Editing a minibinder against a peptidase C39-like protein

The target is a peptidase C39-like domain-containing protein from a Nitrospirota bacterium.

Target sequence: MHKDMGVTKYLKQASGSSNCVAVAAAMATGTTVEEFERFIGHDIDYDGPYGDLDFYRYMLHKGYVAGVGVVFSKDYLEGKTVRGQLFESGEMLYEYPAYVVVESRKEGYTHAVYWDGKKIHDPDPTIDGTGLPLKEYKVIFWLPIYKIEQDKK

Starting binder: SNKELKKKYKDLFEIKIKAFKDGMSIEEAKEQYREKEKELIQYIKDNDDFEYYEEFLDRQTDDFFLELKEMQKN

In silico complex, binder last:
Amino acid sequence: MHKDMGVTKYLKQASGSSNCVAVAAAMATGTTVEEFERFIGHDIDYDGPYGDLDFYRYMLHKGYVAGVGVVFSKDYLEGKTVRGQLFESGEMLYEYPAYVVVESRKEGYTHAVYWDGKKIHDPDPTIDGTGLPLKEYKVIFWLPIYKIEQDKK
Amino acid sequence: SNKELKKKYKDLFEIKIKAFKDGMSIEEAKEQYREKEKELIQYIKDNDDFEYYEEFLDRQTDDFFLELKEMQKN
């Protein structure tokens, strides 16, 4: 079903950086942080619950369709300090790669990561670069993606 | 697990995929999507208390179809 989506370039954000959205987008599309940042411009405006729209624009530009985002935190939609949930239910479309927002290790902050269909690729440089199981994360927002060129039915 | 909720998410996702893949009329595709989106929103309201979820979905949908329209010009 997701033949081409199983090839993911594993990336890390620079130490002390806050560009996790750009790194997650680059991983999801198999492109580079520099390409994402050039597309968006010099500054990535994160404005609470709507900051992820830059990701939607980039994905579509790269031939990916982003699905319907699933929100697990009312506070996220309100732009407040958020708490995620441990991933426990079948409400997500796990069979697709996904842009995922999780609770950050830094209290009261969110963090963007990439689900490749099997494991979470976390741009946090302090995390092991081999990917982690979903159960290690408190999910706030889940957005499945689909690359058009991979579906030749 | 909630199979009905997953189906509603998947149905909306497939409309987006088809609109992009098949080059549908953007206005027709958006109208079709909005109709199905109302079903999802009503289901969430009946089973959840996220006050601002509808606004998030509304903006997300507008942005997708606007970007798709802009891509078709070039």
């Amino acid at each position: 079903m997701h033949k081409d989506m199983g090839v993911t370039k594993y990336l890390k954000q620079a130490s002390g950086s806050s560009n996790c959205v750009a790194v997650a987008a680059a991983m999801a599309t198999g492109t580079t942080v520099e390409e994402f940042e050039r597309f968006i411009g010099h500054d990535i405006d994160y404005d609470g619950p709507y900051g992820d729209l830059d990701f939607y624009r980039y994905m579509l530009h790269k031939g990916y369709v982003a699905g319907v985002g699933v929100v697990f935190s009312k506070d996220y939609l309100e732009g407040k300090t958020v708490r995620g949930q441990l991933f426990e239910s079948g409400e997500m479309l796990y069979e697709y790669p996904a842009y995922v927002v999780v609770e950050s290790r830094k209290e009261g902050y969110t963090h963007a990561v990439y689900w490749d269909g099997k494991k979470i690729h976390d741009p946090d440089p302090t995390i092991d670069g081999t990917g982690l199981p979903l159960k290690e994360y408190k999910v706030i927002f889940w957005l499945p993606i689909y690359k058009i060129e991979q579906d030749k039915k | 697990s909630n199979k009905e909720l997953k189906k509603k998410y998947k149905d909306l996702f497939e409309i987006k995929i088809k609109a992009f893949k098949d080059g549908m009329s953007i206005e027709e595709a958006k109208e079709q999507y909005r109709e199905k989106e109302k079903e999802l929103i009503q289901y969430i309201k009946d089973n959840d208390d996220f006050e601002y979820y509808e606004e998030f979905l509304d903006r997300q949908t507008d942005d997708f179809f606007l970007e798709l329209k802009e891509m078709q010009k070039n």

Every structure and every effect on binding described here comes from a computer prediction, not a measurement.

The first mutant has glutamate in place of Phe13 and serine in place of Met71. Phe13, on the binder's first helix, lies against the target's Val65 to Gly67, Tyr96 and Pro144 to Tyr146, while Met71, on the third helix, touches the target's Leu60. The modelled interface deteriorates, and the starting binder remains the working design. The mutant cannot be placed reliably on the target. Putting charged and polar groups against two largely nonpolar patches is a plausible cause, though the edits cannot be judged separately.

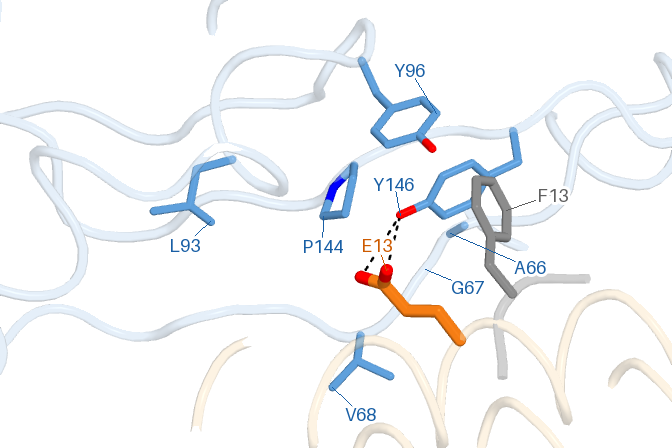
Glutamate in place of Phe13 near the target's Gly67, Tyr96, Pro144 and Tyr146, with the old side chain gray, the new one orange and target residues blue. Each close-up shows one of several predicted models, with close polar atoms joined by dashes; a bond that most other predictions lack is treated as absent in the text.

Next comes glutamate in place of Asp49, a binder loop residue that just grazes the target's Lys74. Predicted binding is about the same, and the edit is set aside. Glu49 finds no lasting partner, so lengthening the acid seems to offer nothing.

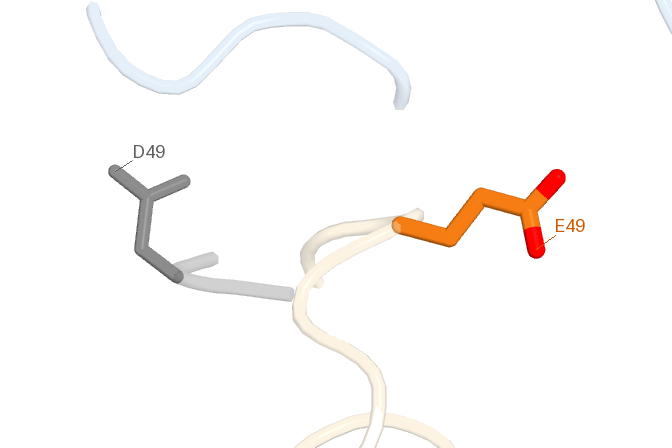
Glutamate in place of Asp49, with the old binder overlaid on the new pose and no target residue close enough to draw.

Histidine in place of Tyr53 alters a third-helix residue that hydrogen-bonds to the backbone of the target's Gly69 and rests on its Val71 and Leu77. The mutant is roughly level by the score and is not kept. His53 retains only Leu77, but the binder shifts and its Lys6 forms a salt bridge with the target's Glu95, which may help offset the losses.

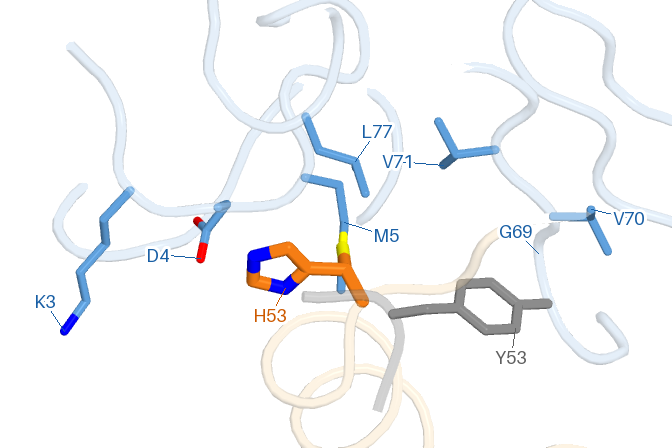
Histidine in place of Tyr53, with the target's Gly69, Val70, Val71 and Leu77.

Asparagine in place of Gly23 changes a binder loop position with no consistent target contact. This mutant outperforms in silico and becomes the working design. Asn23 also stays clear of the target, and the shifted pose loses some packing by the binder's Phe20 and Phe64, so the contacts do not explain the gain.

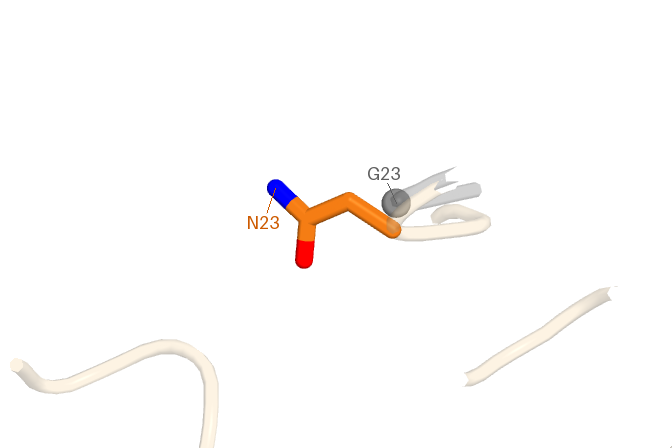
Asparagine in place of Gly23, with the old binder overlaid on the new pose and no target residue in range.

Two first-helix edits follow: alanine in place of Phe13 and proline in place of Lys16. The phenylalanine covers the target patch around Tyr96 and Tyr146, and the lysine hydrogen-bonds to the backbone of the target's Ala66. The mutant is predicted to bind far worse and is discarded. No dependable pose emerges. Alanine removes a broad ring and proline tends to break helices, so either or both could be responsible.

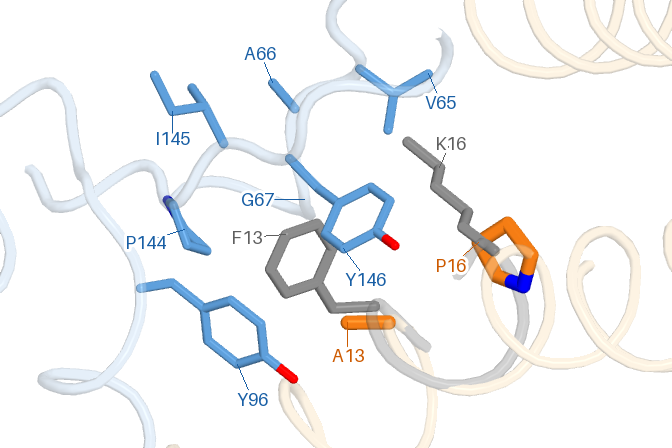
Alanine in place of Phe13 and proline in place of Lys16, overlaid on the earlier pose beside the target's Ala66, Gly67, Tyr96 and Tyr146.

Another mutant pairs serine in place of Asp49, in the loop, with tyrosine in place of Glu55, on the third helix. Neither old residue holds a steady contact in the working design. The result is inferior by the score, and both edits are dropped. Ser49 remains unengaged and Tyr55 only brushes the target's Leu77, which leaves the decline without a clear cause.

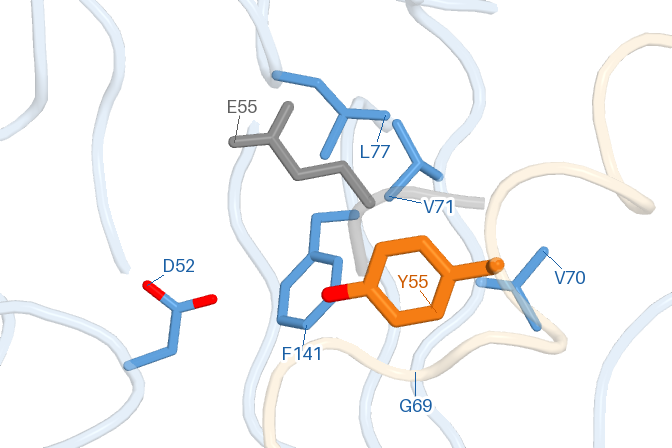
Tyrosine in place of Glu55, with the old binder overlaid on the new pose, near the target's Val71, Leu77 and Phe141.

Asparagine in place of Phe13 is then combined with glutamine in place of Tyr53. These rings sit on the target's Tyr96 and Tyr146 patch and on its Val71 and Leu77, respectively. The mutant underperforms in silico, so the working design stands. In a shifted pose, Asn13 touches and hydrogen-bonds to the target's Tyr146 alone, and Gln53 loses hold of the target. Giving up aromatic packing on both helices at once may cost more than that bond returns.

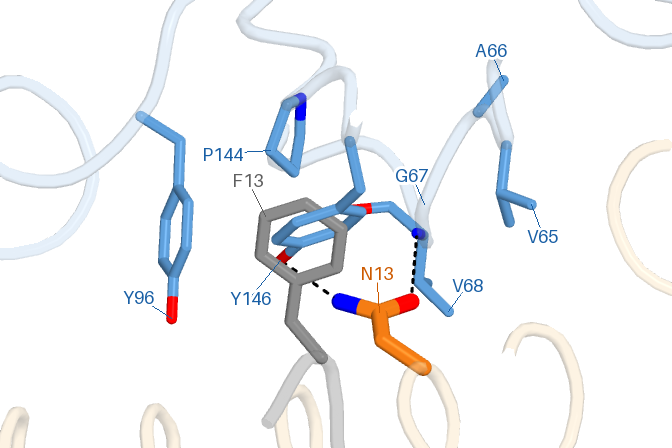
Asparagine in place of Phe13, with the target's Gly67, Tyr96, Pro144 and Tyr146.

Glycine in place of Asp48 and tyrosine in place of Asp49 remove two neighboring acids from a binder loop, neither in steady contact with the target. The modelled interface improves, and both edits enter the working design. The new residues make no lasting contacts either, but the binder's Glu14 gains a hydrogen bond to the target's Tyr96, and its Glu70 a salt bridge with the target's Arg57. The benefit is probably indirect, perhaps through the loop's shape or charge.

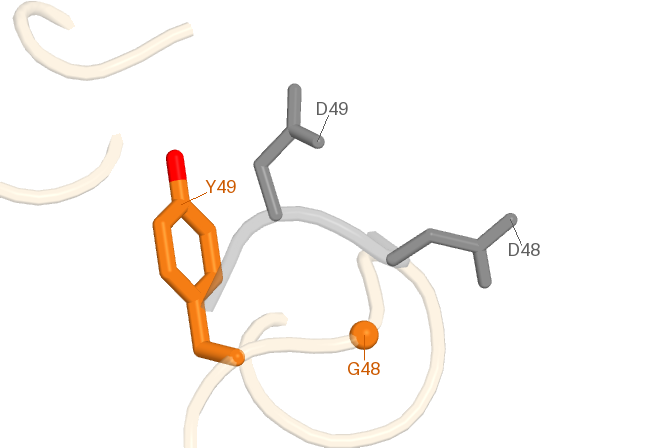
Glycine in place of Asp48 and tyrosine in place of Asp49, with the old binder overlaid on the new pose and no target residue nearby.

The next mutant carries valine in place of Phe13 and threonine in place of Tyr52. Phe13 still spans its patch, and Tyr52, on the third helix, leans on the target's Lys74 and Leu77. Binding is predicted to be worse, and neither edit survives. The binder moves, Val13 reaches only the target's Tyr146, and Thr52 has no stable partner. Both replacements are short and branched close to the backbone, which probably limits their reach and may suit the helices less well.

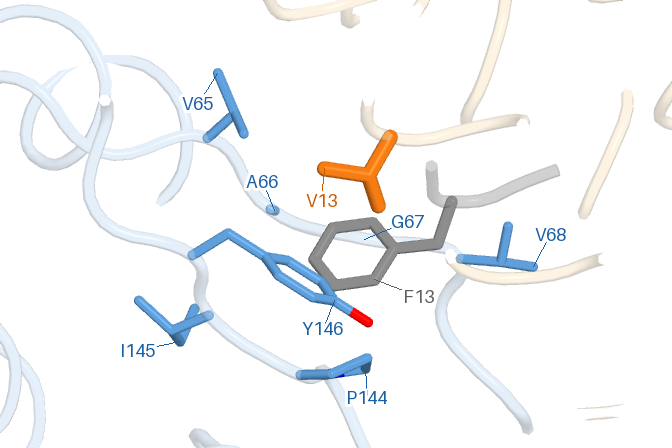
Valine in place of Phe13, with the target's Val65, Gly67, Pro144 and Tyr146.

Leucine in place of Ile17 arrives with lysine in place of Glu67. Ile17, on the first helix, touches the target's Val65 and Tyr146, and Glu67, on the third, touches its Leu53. There is little change by the score, and the pair is left behind. As the pose shifts, Leu17 meets the target's Ile148, while Lys67 lies against the target's Leu60 and hydrogen-bonds to its backbone. This looks like an even trade of contacts.

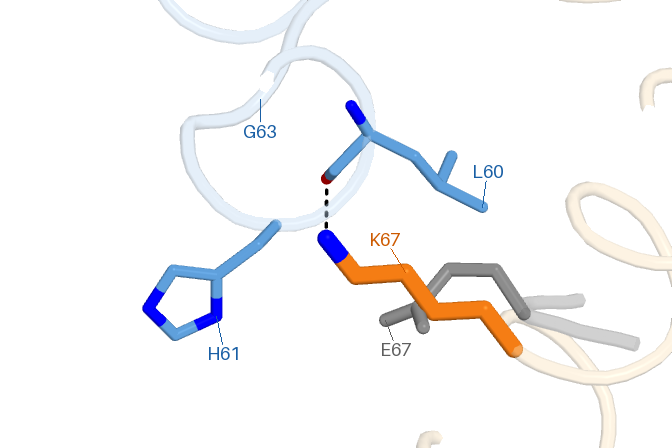
Lysine in place of Glu67, with the old binder overlaid on the new pose, beside the target's Leu60, His61 and Gly63.

Serine in place of Asp63 shortens a third-helix side chain that rests against the target's Leu53. The modelled interface holds steady, and the aspartate stays. Ser63 only skims the target's Leu53 and Tyr56, suggesting that the acid's charge matters little here.

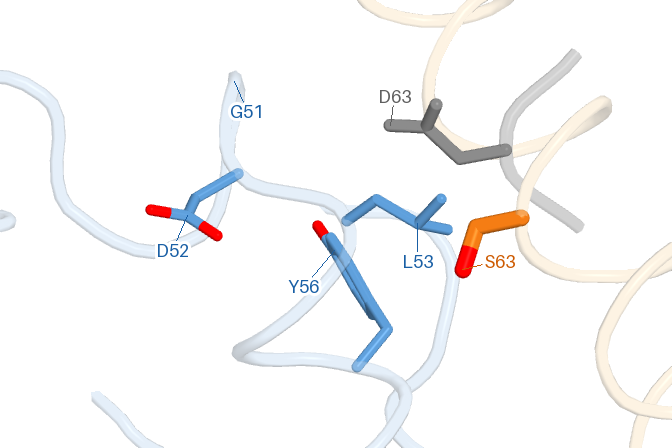
Serine in place of Asp63, with the target's Asp52, Leu53 and Tyr56.

Now come histidine in place of Phe50 and alanine in place of Glu67. Phe50, in the loop, has no regular partner at this stage, and Glu67 touches the target's Leu53. The mutant is superior by the score and takes over as the working design. His50 packs against the target's Phe72 and Glu91 and hydrogen-bonds to the latter, while Ala67 settles against the target's Tyr56 and Arg57. A ring able to hydrogen-bond and a small residue that lets helices approach could each help, but their shares are unknown.

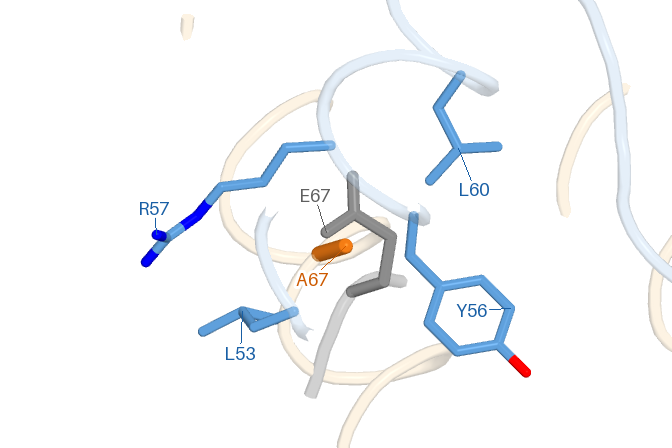
Alanine in place of Glu67, with the target's Leu53, Tyr56, Arg57 and Leu60.

Methionine in place of Phe64 replaces a third-helix ring that contacts the target's Tyr56, Leu60 and Val65. The modelled interface deteriorates, and phenylalanine is retained. Met64 keeps the target's Tyr56 and reaches Ala66 but loses Leu60 and Val65, and the binder's His50 loses its hydrogen bond. A flexible chain probably fills this nonpolar site less well than a broad, rigid ring.

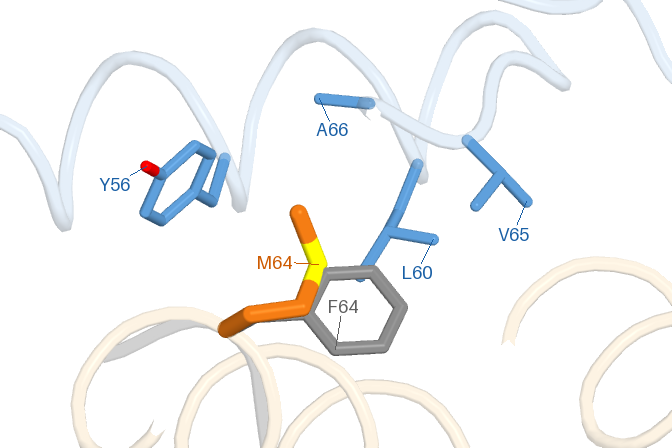
Methionine in place of Phe64, with the target's Tyr56, Leu60, Val65 and Ala66.

Asparagine in place of Lys10 is tested alongside valine in place of His50. Lys10, on the first helix, touches the target's Leu93 and forms a salt bridge with its Glu95, while His50 engages its Phe72 and Glu91. This mutant underperforms in silico by a wide margin and is rejected. Asn10 keeps only Leu93, Val50 makes no steady contact, and the shift separates the binder's Phe64 from the target's Tyr56. Losing two polar links together with this packing may account for the drop.

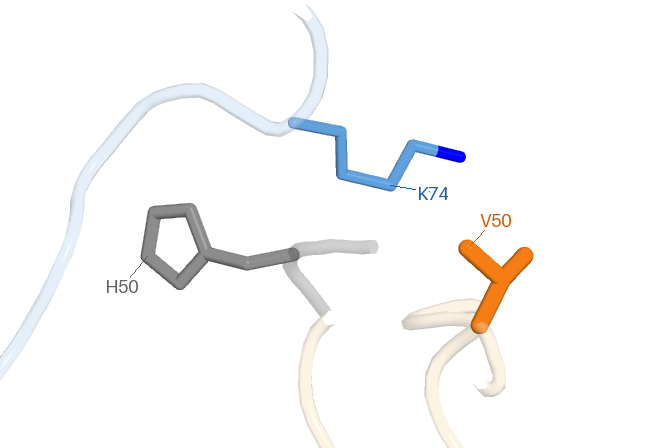
Valine in place of His50, with the old binder overlaid on the new pose, near the target's Lys74.

Glutamine in place of Lys16 edits a residue that lies on the target's Val65 and hydrogen-bonds to the backbone of its Ala66 and Gly67. The mutant is predicted to bind better, and the working design adopts it. Gln16 keeps the bond to Ala66 and packs against Gly67. The pose adjusts, bringing the binder's Phe20, Phe56 and Leu57 onto the target's Gly63, Gly69 and Val68, respectively, although His50 loses its bond to Glu91. A neutral amide may be easier to bury against this backbone than a charged amine.

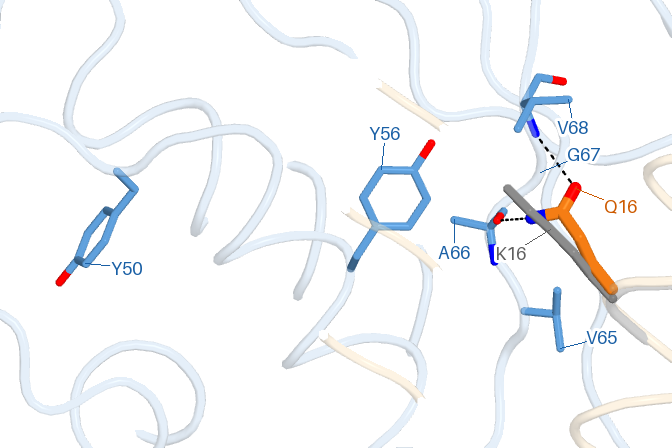
Glutamine in place of Lys16, with the target's Val65, Ala66, Gly67 and Val68.

Asparagine in place of Phe13 returns, this time alone, replacing a ring that covers the target's Val65 to Gly67, Tyr96 and Pro144 to Tyr146. The mutant performs about equally in silico and is not carried forward. In a shifted pose, Asn13 hydrogen-bonds to the target's Tyr146 and the backbone of its Val68, and Gln16 switches to the target's Tyr56. These bonds apparently compensate for lost packing. The earlier decline with Asn13 may therefore reflect the accompanying Gln53 or the different surrounding sequence.

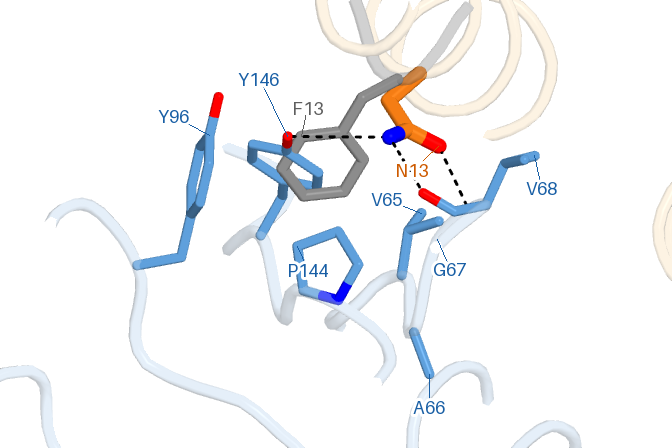
Asparagine in place of Phe13, with the target's Gly67, Val68, Tyr96 and Tyr146.

Alanine in place of Asn47 changes a second-helix residue with no persistent target contact. Predicted binding is essentially unchanged, and the working design stays as it is. Ala47 is likewise unengaged, consistent with a position outside the interface.

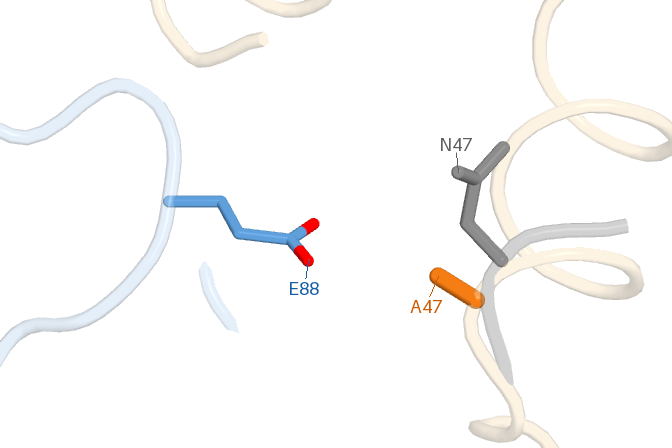
Alanine in place of Asn47, with the old binder overlaid on the new pose, and the target's Glu88.

The best design overall carries Gln16, Asn23, Gly48, Tyr49, His50 and Ala67. It is predicted to bind far better than the starting binder, with a confidently modelled interface.

Final binder: SNKELKKKYKDLFEIQIKAFKDNMSIEEAKEQYREKEKELIQYIKDNGYHEYYEEFLDRQTDDFFLALKEMQKN

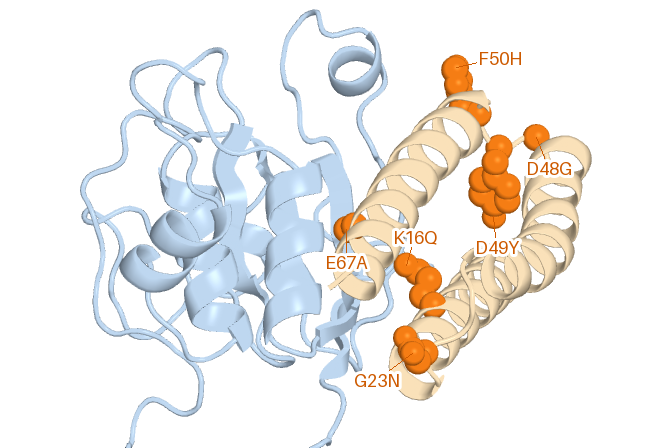
The whole final complex, with the target pale blue, the binder pale orange and side chains that differ from the start as orange spheres.

For this target, the predictions favor two helices presenting a mostly nonpolar face. On the binder's first helix, Tyr9 covers the target's Val68 and Val70, Phe13 spans the patch around its Tyr96 and Tyr146, and Ile17 and Phe20 flank its Val65. Position 13 also tolerates a hydrogen-bonding asparagine in one setting, and position 16 does best with a neutral amide facing the target's backbone. On the third helix, Tyr52 and Phe56 meet the target's Leu77, and position 64 prefers phenylalanine to methionine against the target's Tyr56, Leu60 and Val65.

Salt bridges complete the model, from the binder's Lys6 and Lys10 to the target's Glu95 and from its Glu70 to the target's Arg57. Small Ala67 and polar, aromatic His50 are favored as a pair, though His50 ends up against the target's Lys74 and its earlier hydrogen bond appears dispensable. Loop positions 23, 48 and 49 deserve attention even without direct contacts. The predictions argue against stripping two large nonpolar contacts at once or replacing Lys10 and His50 together, and they suggest caution with proline inside the first helix.